Student: What surface does this minibinder cover on its target, a Tn3 family transposase from Chloroflexota?

Target: MTAIERTAYPRFTRAPSAKELRELYTPTSAEKDFVNSKVRGASQKFALMILLKVYQRLHYFPEPQTIPGSLIGHVRDSLRLPPEVVPDMVVLQKL

Starting binder: SKKKIAERFQSLLKKLMSLFDGDPIEGFSRLSDKDVPLFLYFWLNFESEEDEEKLEEFIERFSDIVDEVEEEVEKEQ

Predicted complex (target, then binder):
Amino acid sequence: MTAIERTAYPRFTRAPSAKELRELYTPTSAEKDFVNSKVRGASQKFALMILLKVYQRLHYFPEPQTIPGSLIGHVRDSLRLPPEVVPDMVVLQKL
Amino acid sequence: SKKKIAERFQSLLKKLMSLFDGDPIEGFSRLSDKDVPLFLYFWLNFESEEDEEKLEEFIERFSDIVDEVEEEVEKEQ
């Protein structure tokens, strides 16, 4: 039992619905332009976009392994990234 | 300890975002193009990274960046 669990850190308690993914977690054109301007690699763009969309809702940067897979997939689809692109291959495999 | 490093990291992030009313795009826009990849590496790999000196070095660098951004914002006001 960790103190983190007792402090009620903002985190996902369940996966977002399809409506929530569409309405709350879809990158805008401005957000895509920003991410493209700050990082070069597809995996870095993917990770930064996930972080931005998550922070907009949680106002906290959660551990990457706590982010629902459906959210990650929704962002991948929205960026039109192929299925082999992951936010960081090492992190996903170790999570 | 890694717990104190993680707490410091979240505190610095909260401070950076508060300068821009919680807008992460404005906050991250103040990081240089080379610092954003280092930030992403830190965030994604913190749990697996065992070299606490490396983690402390990043936190000190990030603290300096946040202080610089704070000074810039104050001059703009």

Tutor: A largely hydrophobic patch of helices and loops, including target F34, L51, L52 and F61, with K38 and D88 supplying charges. All structures and outcomes here are computed, and none is measured in an assay. Each variant is compared with the working design, the best so far.

Student: Do the binder edits I25V and Y41S make it stickier?

Tutor: Yes, it is predicted to be stickier. V25 keeps target F34 and L52 but leaves E31. Y41 had no stable partner, whereas S41 hydrogen-bonds to the backbone of target V91 and L92, perhaps because a small side chain lets that loop approach. Both edits enter the working design.

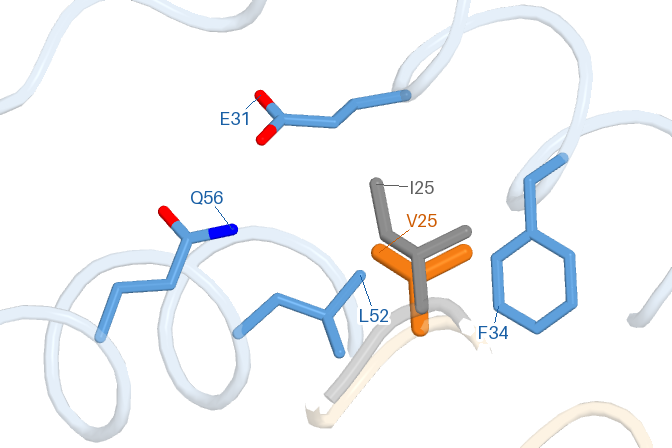
I25V near target E31, F34, L52 and Q56, with the old side chain gray, the new one orange and target residues blue. Throughout, dashed lines are the polar contacts of just the one model drawn; the text counts only contacts that most of the models share.

Student: True or false: E7L with V36N changes binding very little.

Tutor: False; predicted binding deteriorates sharply. L7 gains a contact with target I4, but polar N36 keeps only K38, losing the hydrophobic V39 and L48 that valine touched. That loss may be the cost.

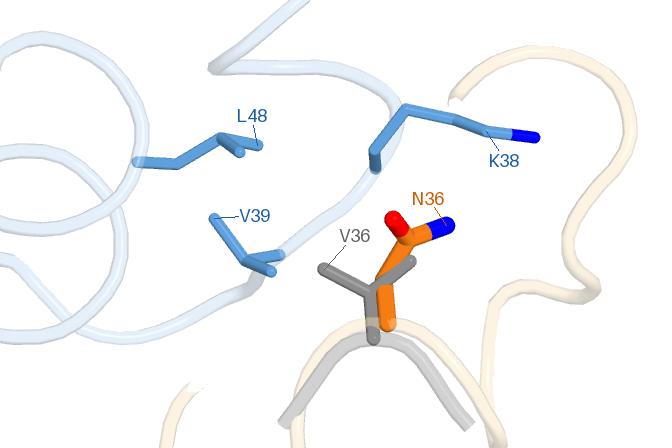
V36N with target K38, V39 and L48.

Student: Do L13Y, K14H, F39Y and L44N compromise binding?

Tutor: Yes, severely in the model, and the binder shifts. Y13 still meets target F61, and H14 only grazes the target. Y39 loses target L51 and F61, while N44 loses P64 and P87. Added polarity plausibly suits neither hydrophobic site.

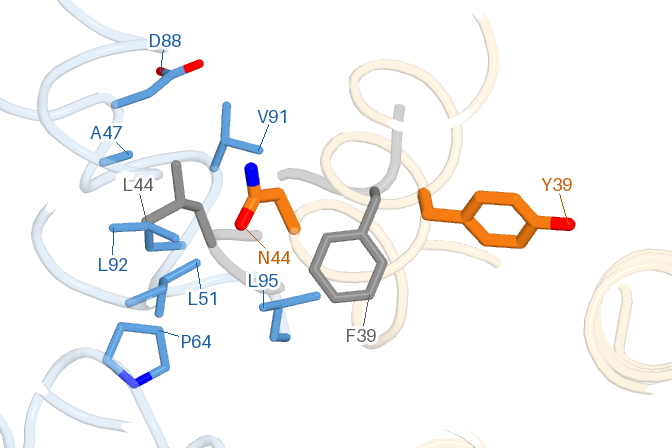
L44N and F39Y with target A47, L51, P64 and D88.

Student: Do Q10V and L44I strengthen or weaken the complex?

Tutor: They are predicted to weaken it greatly, leaving no reliable binding arrangement. Valine lacks the amide with which Q10 could hydrogen-bond to target F61's backbone, and isoleucine reshapes the side chain beside target P64. Either could matter.

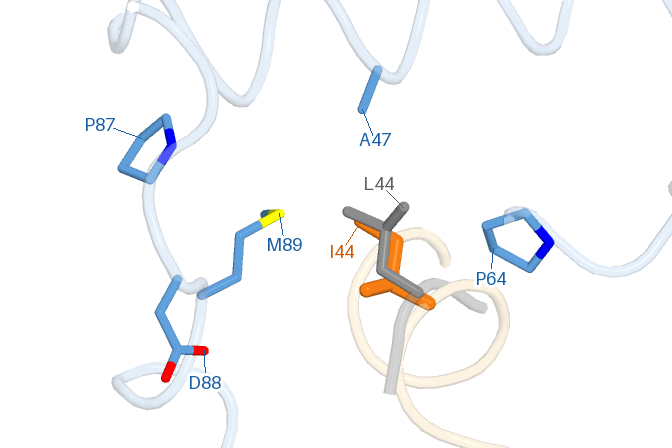
L44I with target A47, P64, P87, D88 and M89.

Student: With K3D, V36F, P37T and L38F, does the variant retain, exceed or fall short of the working design's binding?

Tutor: It falls far short in the prediction, and sits differently. D3 remains marginal and F36 keeps valine's partners, but T37 loses target V39 and Q44, and F38 loses L95. Added bulk might displace the binder's third helix.

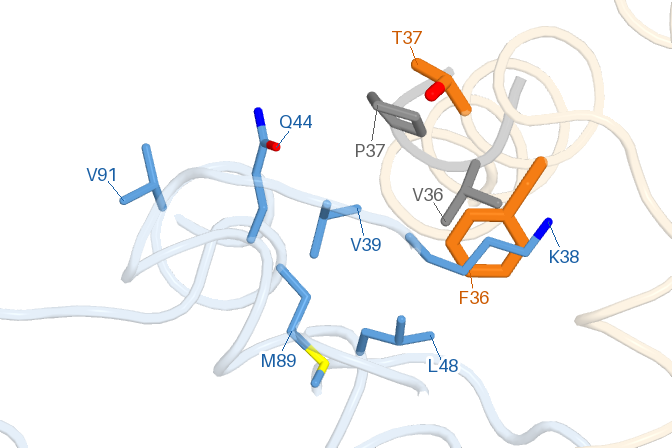
V36F and P37T with target K38, V39, Q44 and L48.

Student: Do L13A, F28L, P37K and F58Y make it stickier?

Tutor: Yes, much stickier by prediction. A13 still touches target F61, K37 keeps V39, and Y58 settles against L95. L28 keeps only target F34, giving up L48, L51, L52 and F61, so the contacts don't readily explain the gain. Smaller side chains, or removing a helical proline, may improve the fit. All these edits carry forward.

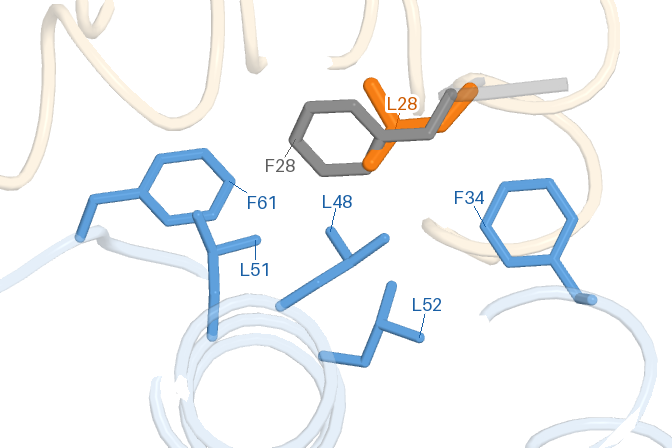
F28L with target F34, L48, L51, L52 and F61.

Student: True or false: S29K with D33A changes binding very little.

Tutor: True, as modelled. K29 touches target F34 as serine did. A33 stays against target K38 without the salt bridge, suggesting that this charge pair is dispensable or compensated. The working design stays unchanged.

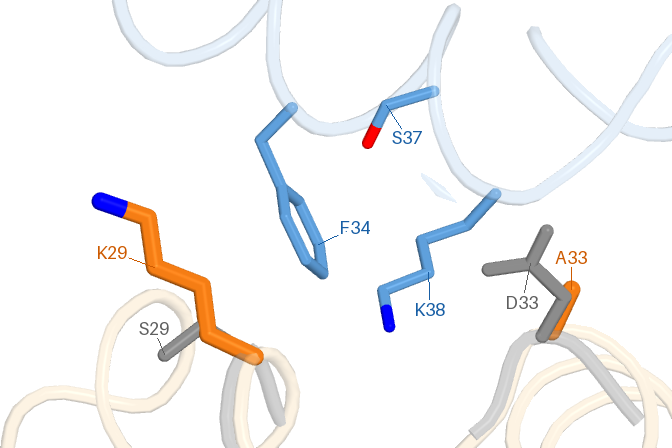
S29K and D33A with target F34, S37 and K38.

Student: Do Q10N and L40A compromise binding?

Tutor: No, they are a predicted improvement. The shorter N10 preserves the hydrogen bond to target F61's backbone and now rests against that residue. A40 gives up target Q44, A47 and L48 but keeps M89, which binder K37 and S41 now also reach, S41 through a backbone hydrogen bond. Alanine may make room for that loop. Both edits are kept.

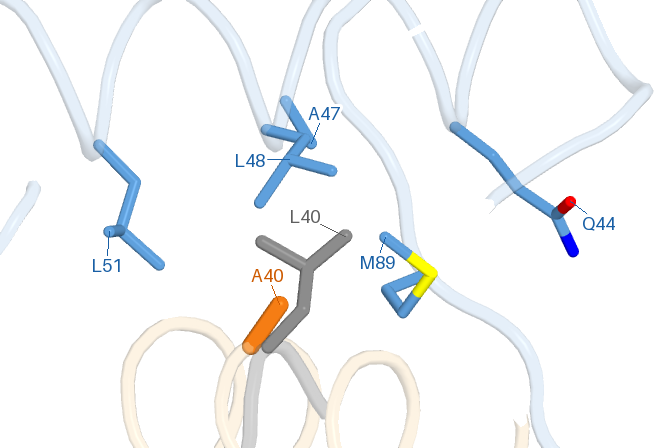
L40A with target Q44, A47, L48, L51 and M89.

Student: Do L38I and E49A strengthen or weaken the complex?

Tutor: They weaken the modelled complex. Binder position 49 has no lasting contact either way, while I38 only brushes target V91, where leucine rested. Branching nearer the backbone may fit less well.

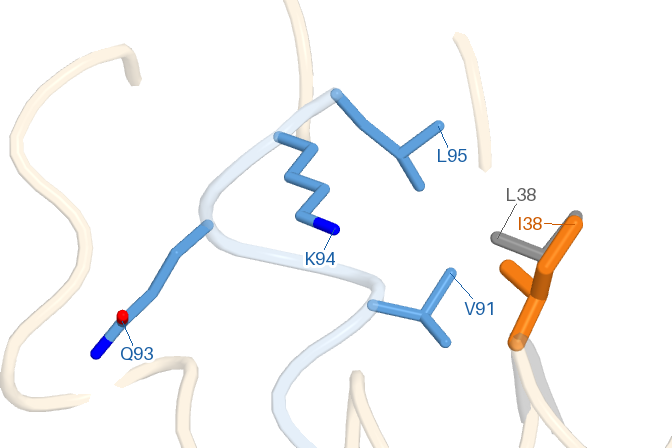
L38I with target V91, Q93, K94 and L95.

Student: How does L38Y with L44V compare with the working design?

Tutor: Its predicted binding falls short. Y38 trades target V91 for L92 and L95. V44 merely skims target P64 and D88, probably lacking leucine's reach.

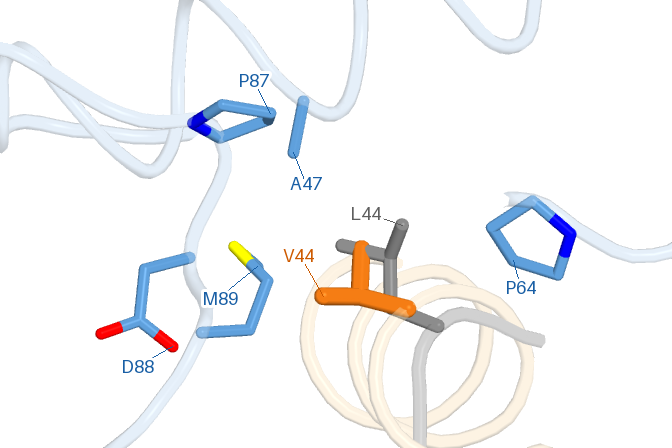
L44V with target A47, P64, P87, D88 and M89.

Student: Do K37M and L38I make it stickier?

Tutor: No, less sticky in the prediction. M37 hardly reaches target V39 and M89, which lysine lay against, and I38 moves from V91 to L95. New backbone hydrogen bonds to target L92 apparently don't compensate.

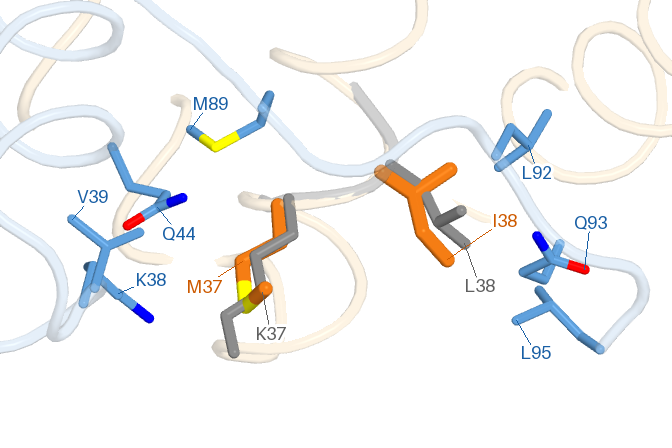
K37M and L38I with target V39, M89, L92 and L95.

Student: True or false: L28Y with K34P changes binding very little.

Tutor: False; computed binding drops steeply. Y28 adds target L48, L52 and F61, but binder P24 loses L52 and binder L44 loses P64. P34 gives up a faint touch on target L95. The ring may crowd the interface, or proline may disturb the third helix.

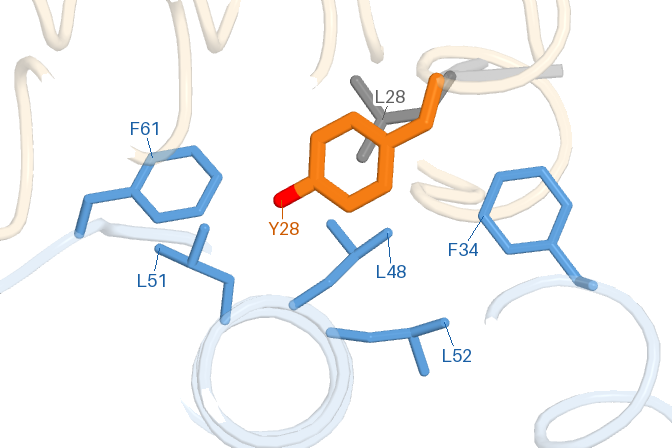
L28Y with target F34, L48, L51, L52 and F61.

Student: Do K37N and L44E compromise binding?

Tutor: Yes, heavily, by prediction. N37 gains a hydrogen bond to target K38's backbone but loses M89. E44 leaves target P64 and places a negative charge beside D88, which likely repels it.

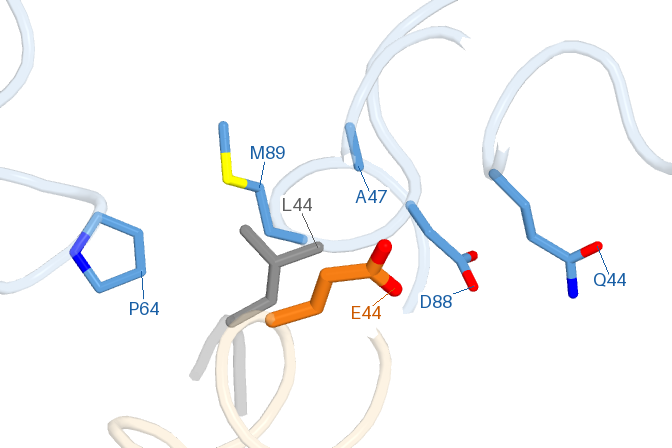
L44E with target Q44, A47, P64, D88 and M89.

Student: Do V25I and A40E strengthen or weaken the complex?

Tutor: They weaken it greatly in the model. I25 regains target E31. E40 reaches target Q44 and L48, hydrogen-bonding to the latter's backbone, but leaves M89, and binder K37's contact and S41's hydrogen bond with M89 vanish. A long, charged side chain probably fits poorly here.

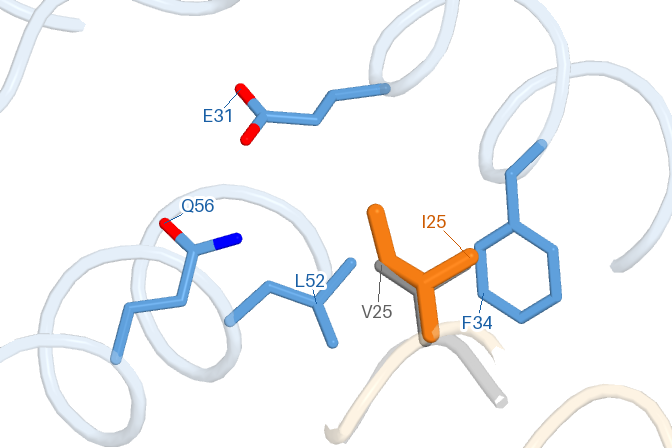
V25I with target E31, F34, L52 and Q56.

Student: Do F9N, M17I, F39Y and E47R retain the working design's binding?

Tutor: No, predicted binding falls far short. I17 keeps target Y55, Y39 keeps L51 and F61, and R47 exchanges a hydrogen bond to Q65 for a salt bridge with E63. N9 loses target F61. That loss, or burying tyrosine's hydroxyl, could outweigh the new charge pair.

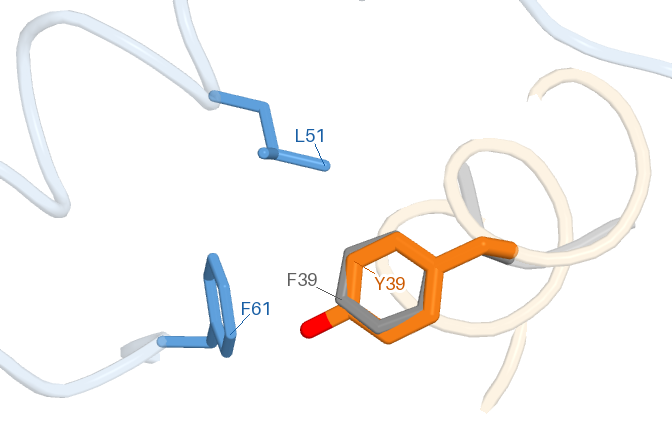
F39Y with target L51 and F61.

Student: Do S32Y and F39K make it stickier?

Tutor: No, the prediction is far less sticky, and the binder moves. Y32 reaches target L95, where serine only grazed K38. K39 loses target L51 and F61, and binder N10's hydrogen bond disappears. That hydrophobic patch presumably rejects a charge.

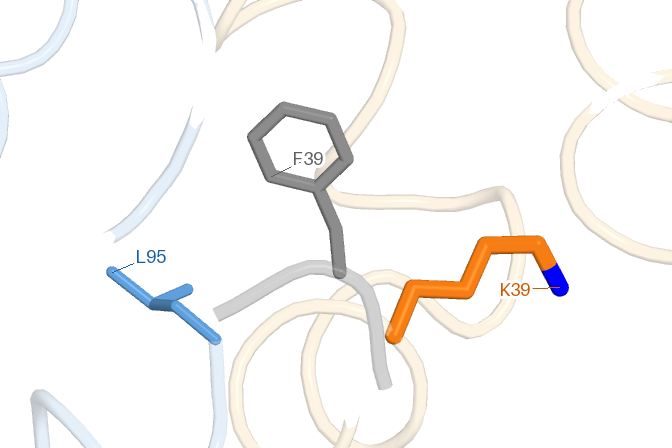
F39K with target L95, the old binder overlaid on the new pose.

Student: True or false: N10W with K37Y changes binding very little.

Tutor: False; modelled binding deteriorates. W10 keeps target Y60 but loses the hydrogen bond to F61. Y37 leaves target V39 and bonds to V90's backbone, while binder S41's bond to M89 goes. The original hydrogen bonds may be worth more.

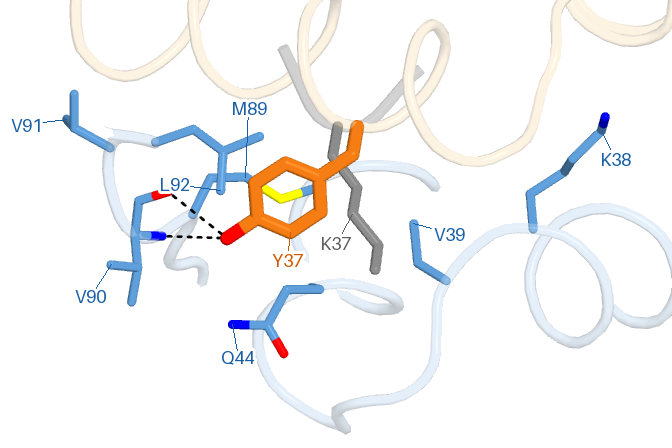
K37Y with target V39, M89, V90 and L92.

Student: Do D33E, K34M, A40I and R61Y compromise binding?

Tutor: Yes, in the prediction. E33 moves the salt bridge from target K38 to R40, M34 has no stable partner, and Y61 reaches L95. I40 adds target L48, but binder S41 again loses its hydrogen bond to M89, possibly through crowding.

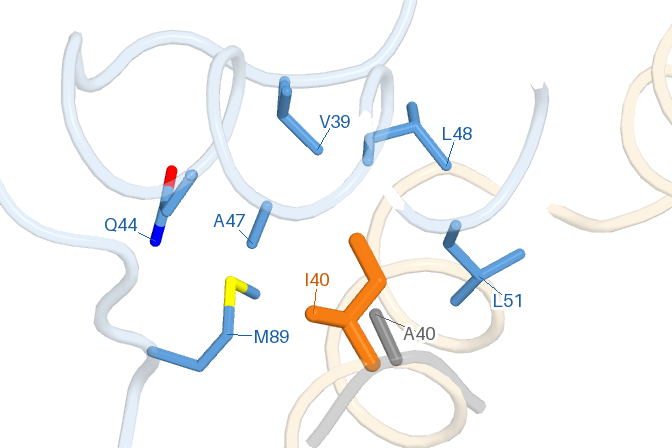
A40I with target V39, Q44, A47, L48, L51 and M89.

Student: Do E7Q and G22A strengthen or weaken the complex?

Tutor: Neither, as computed. Q7 keeps the hydrogen bond to target Y9, which seems not to need a charge. A22, like glycine, only skirts target Y55 and H59. Neither edit is kept.

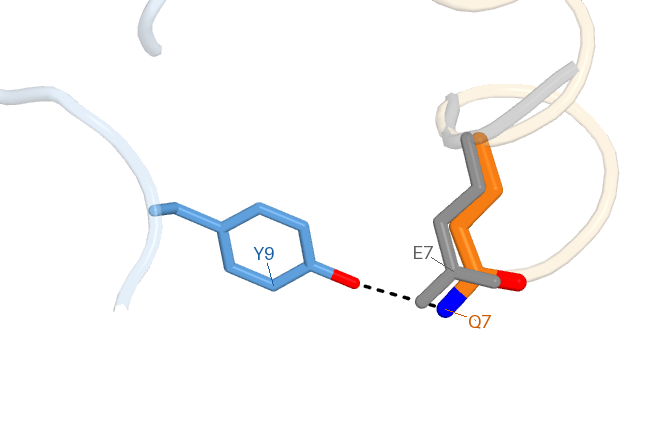
E7Q with target Y9.

Student: Which design is best overall?

Tutor: The one carrying Q10N, L13A, I25V, F28L, P37K, L40A, Y41S and F58Y. It is predicted to bind far better than the start, with a confidently modelled interface.

Final binder: SKKKIAERFNSLAKKLMSLFDGDPVEGLSRLSDKDVKLFASFWLNFESEEDEEKLEEYIERFSDIVDEVEEEVEKEQ

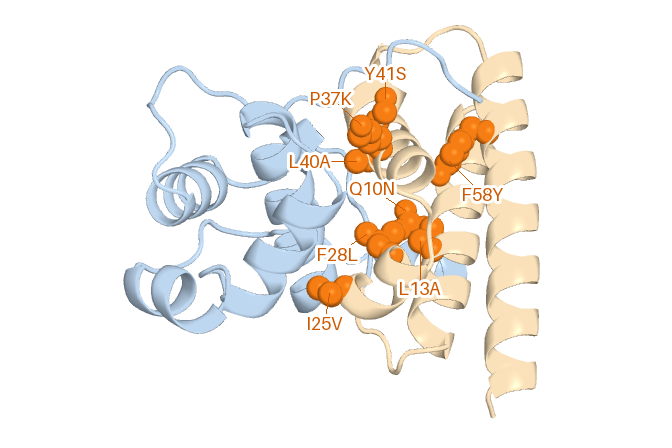
The whole final complex, with the target pale blue, the binder pale orange and side chains that differ from the start as orange spheres.

Student: What does this target want from a binder?

Tutor: Edits always come in groups, so preferences at single positions are inferences. The predictions favor a hydrophobic center, with binder F9, F39 and W43 against target F61, the latter two also against L51. Around it, binder M17 and P24 cover target Y55, V25 and L28 meet F34, V36 meets L48, and leucines at 38 and 44 reach V91 and P64.

They also favor an amide at binder position 10 for target F61's backbone, alanine at 13, and K37, a small residue at 40 and S41 around target M89. Charges at binder positions 7 and 33 look negotiable. Avoid polar replacements at binder positions 9, 36, 39 and 44, especially an acid facing target D88, along with extra bulk at 28 or 40 and branching near the backbone at 38 or 44.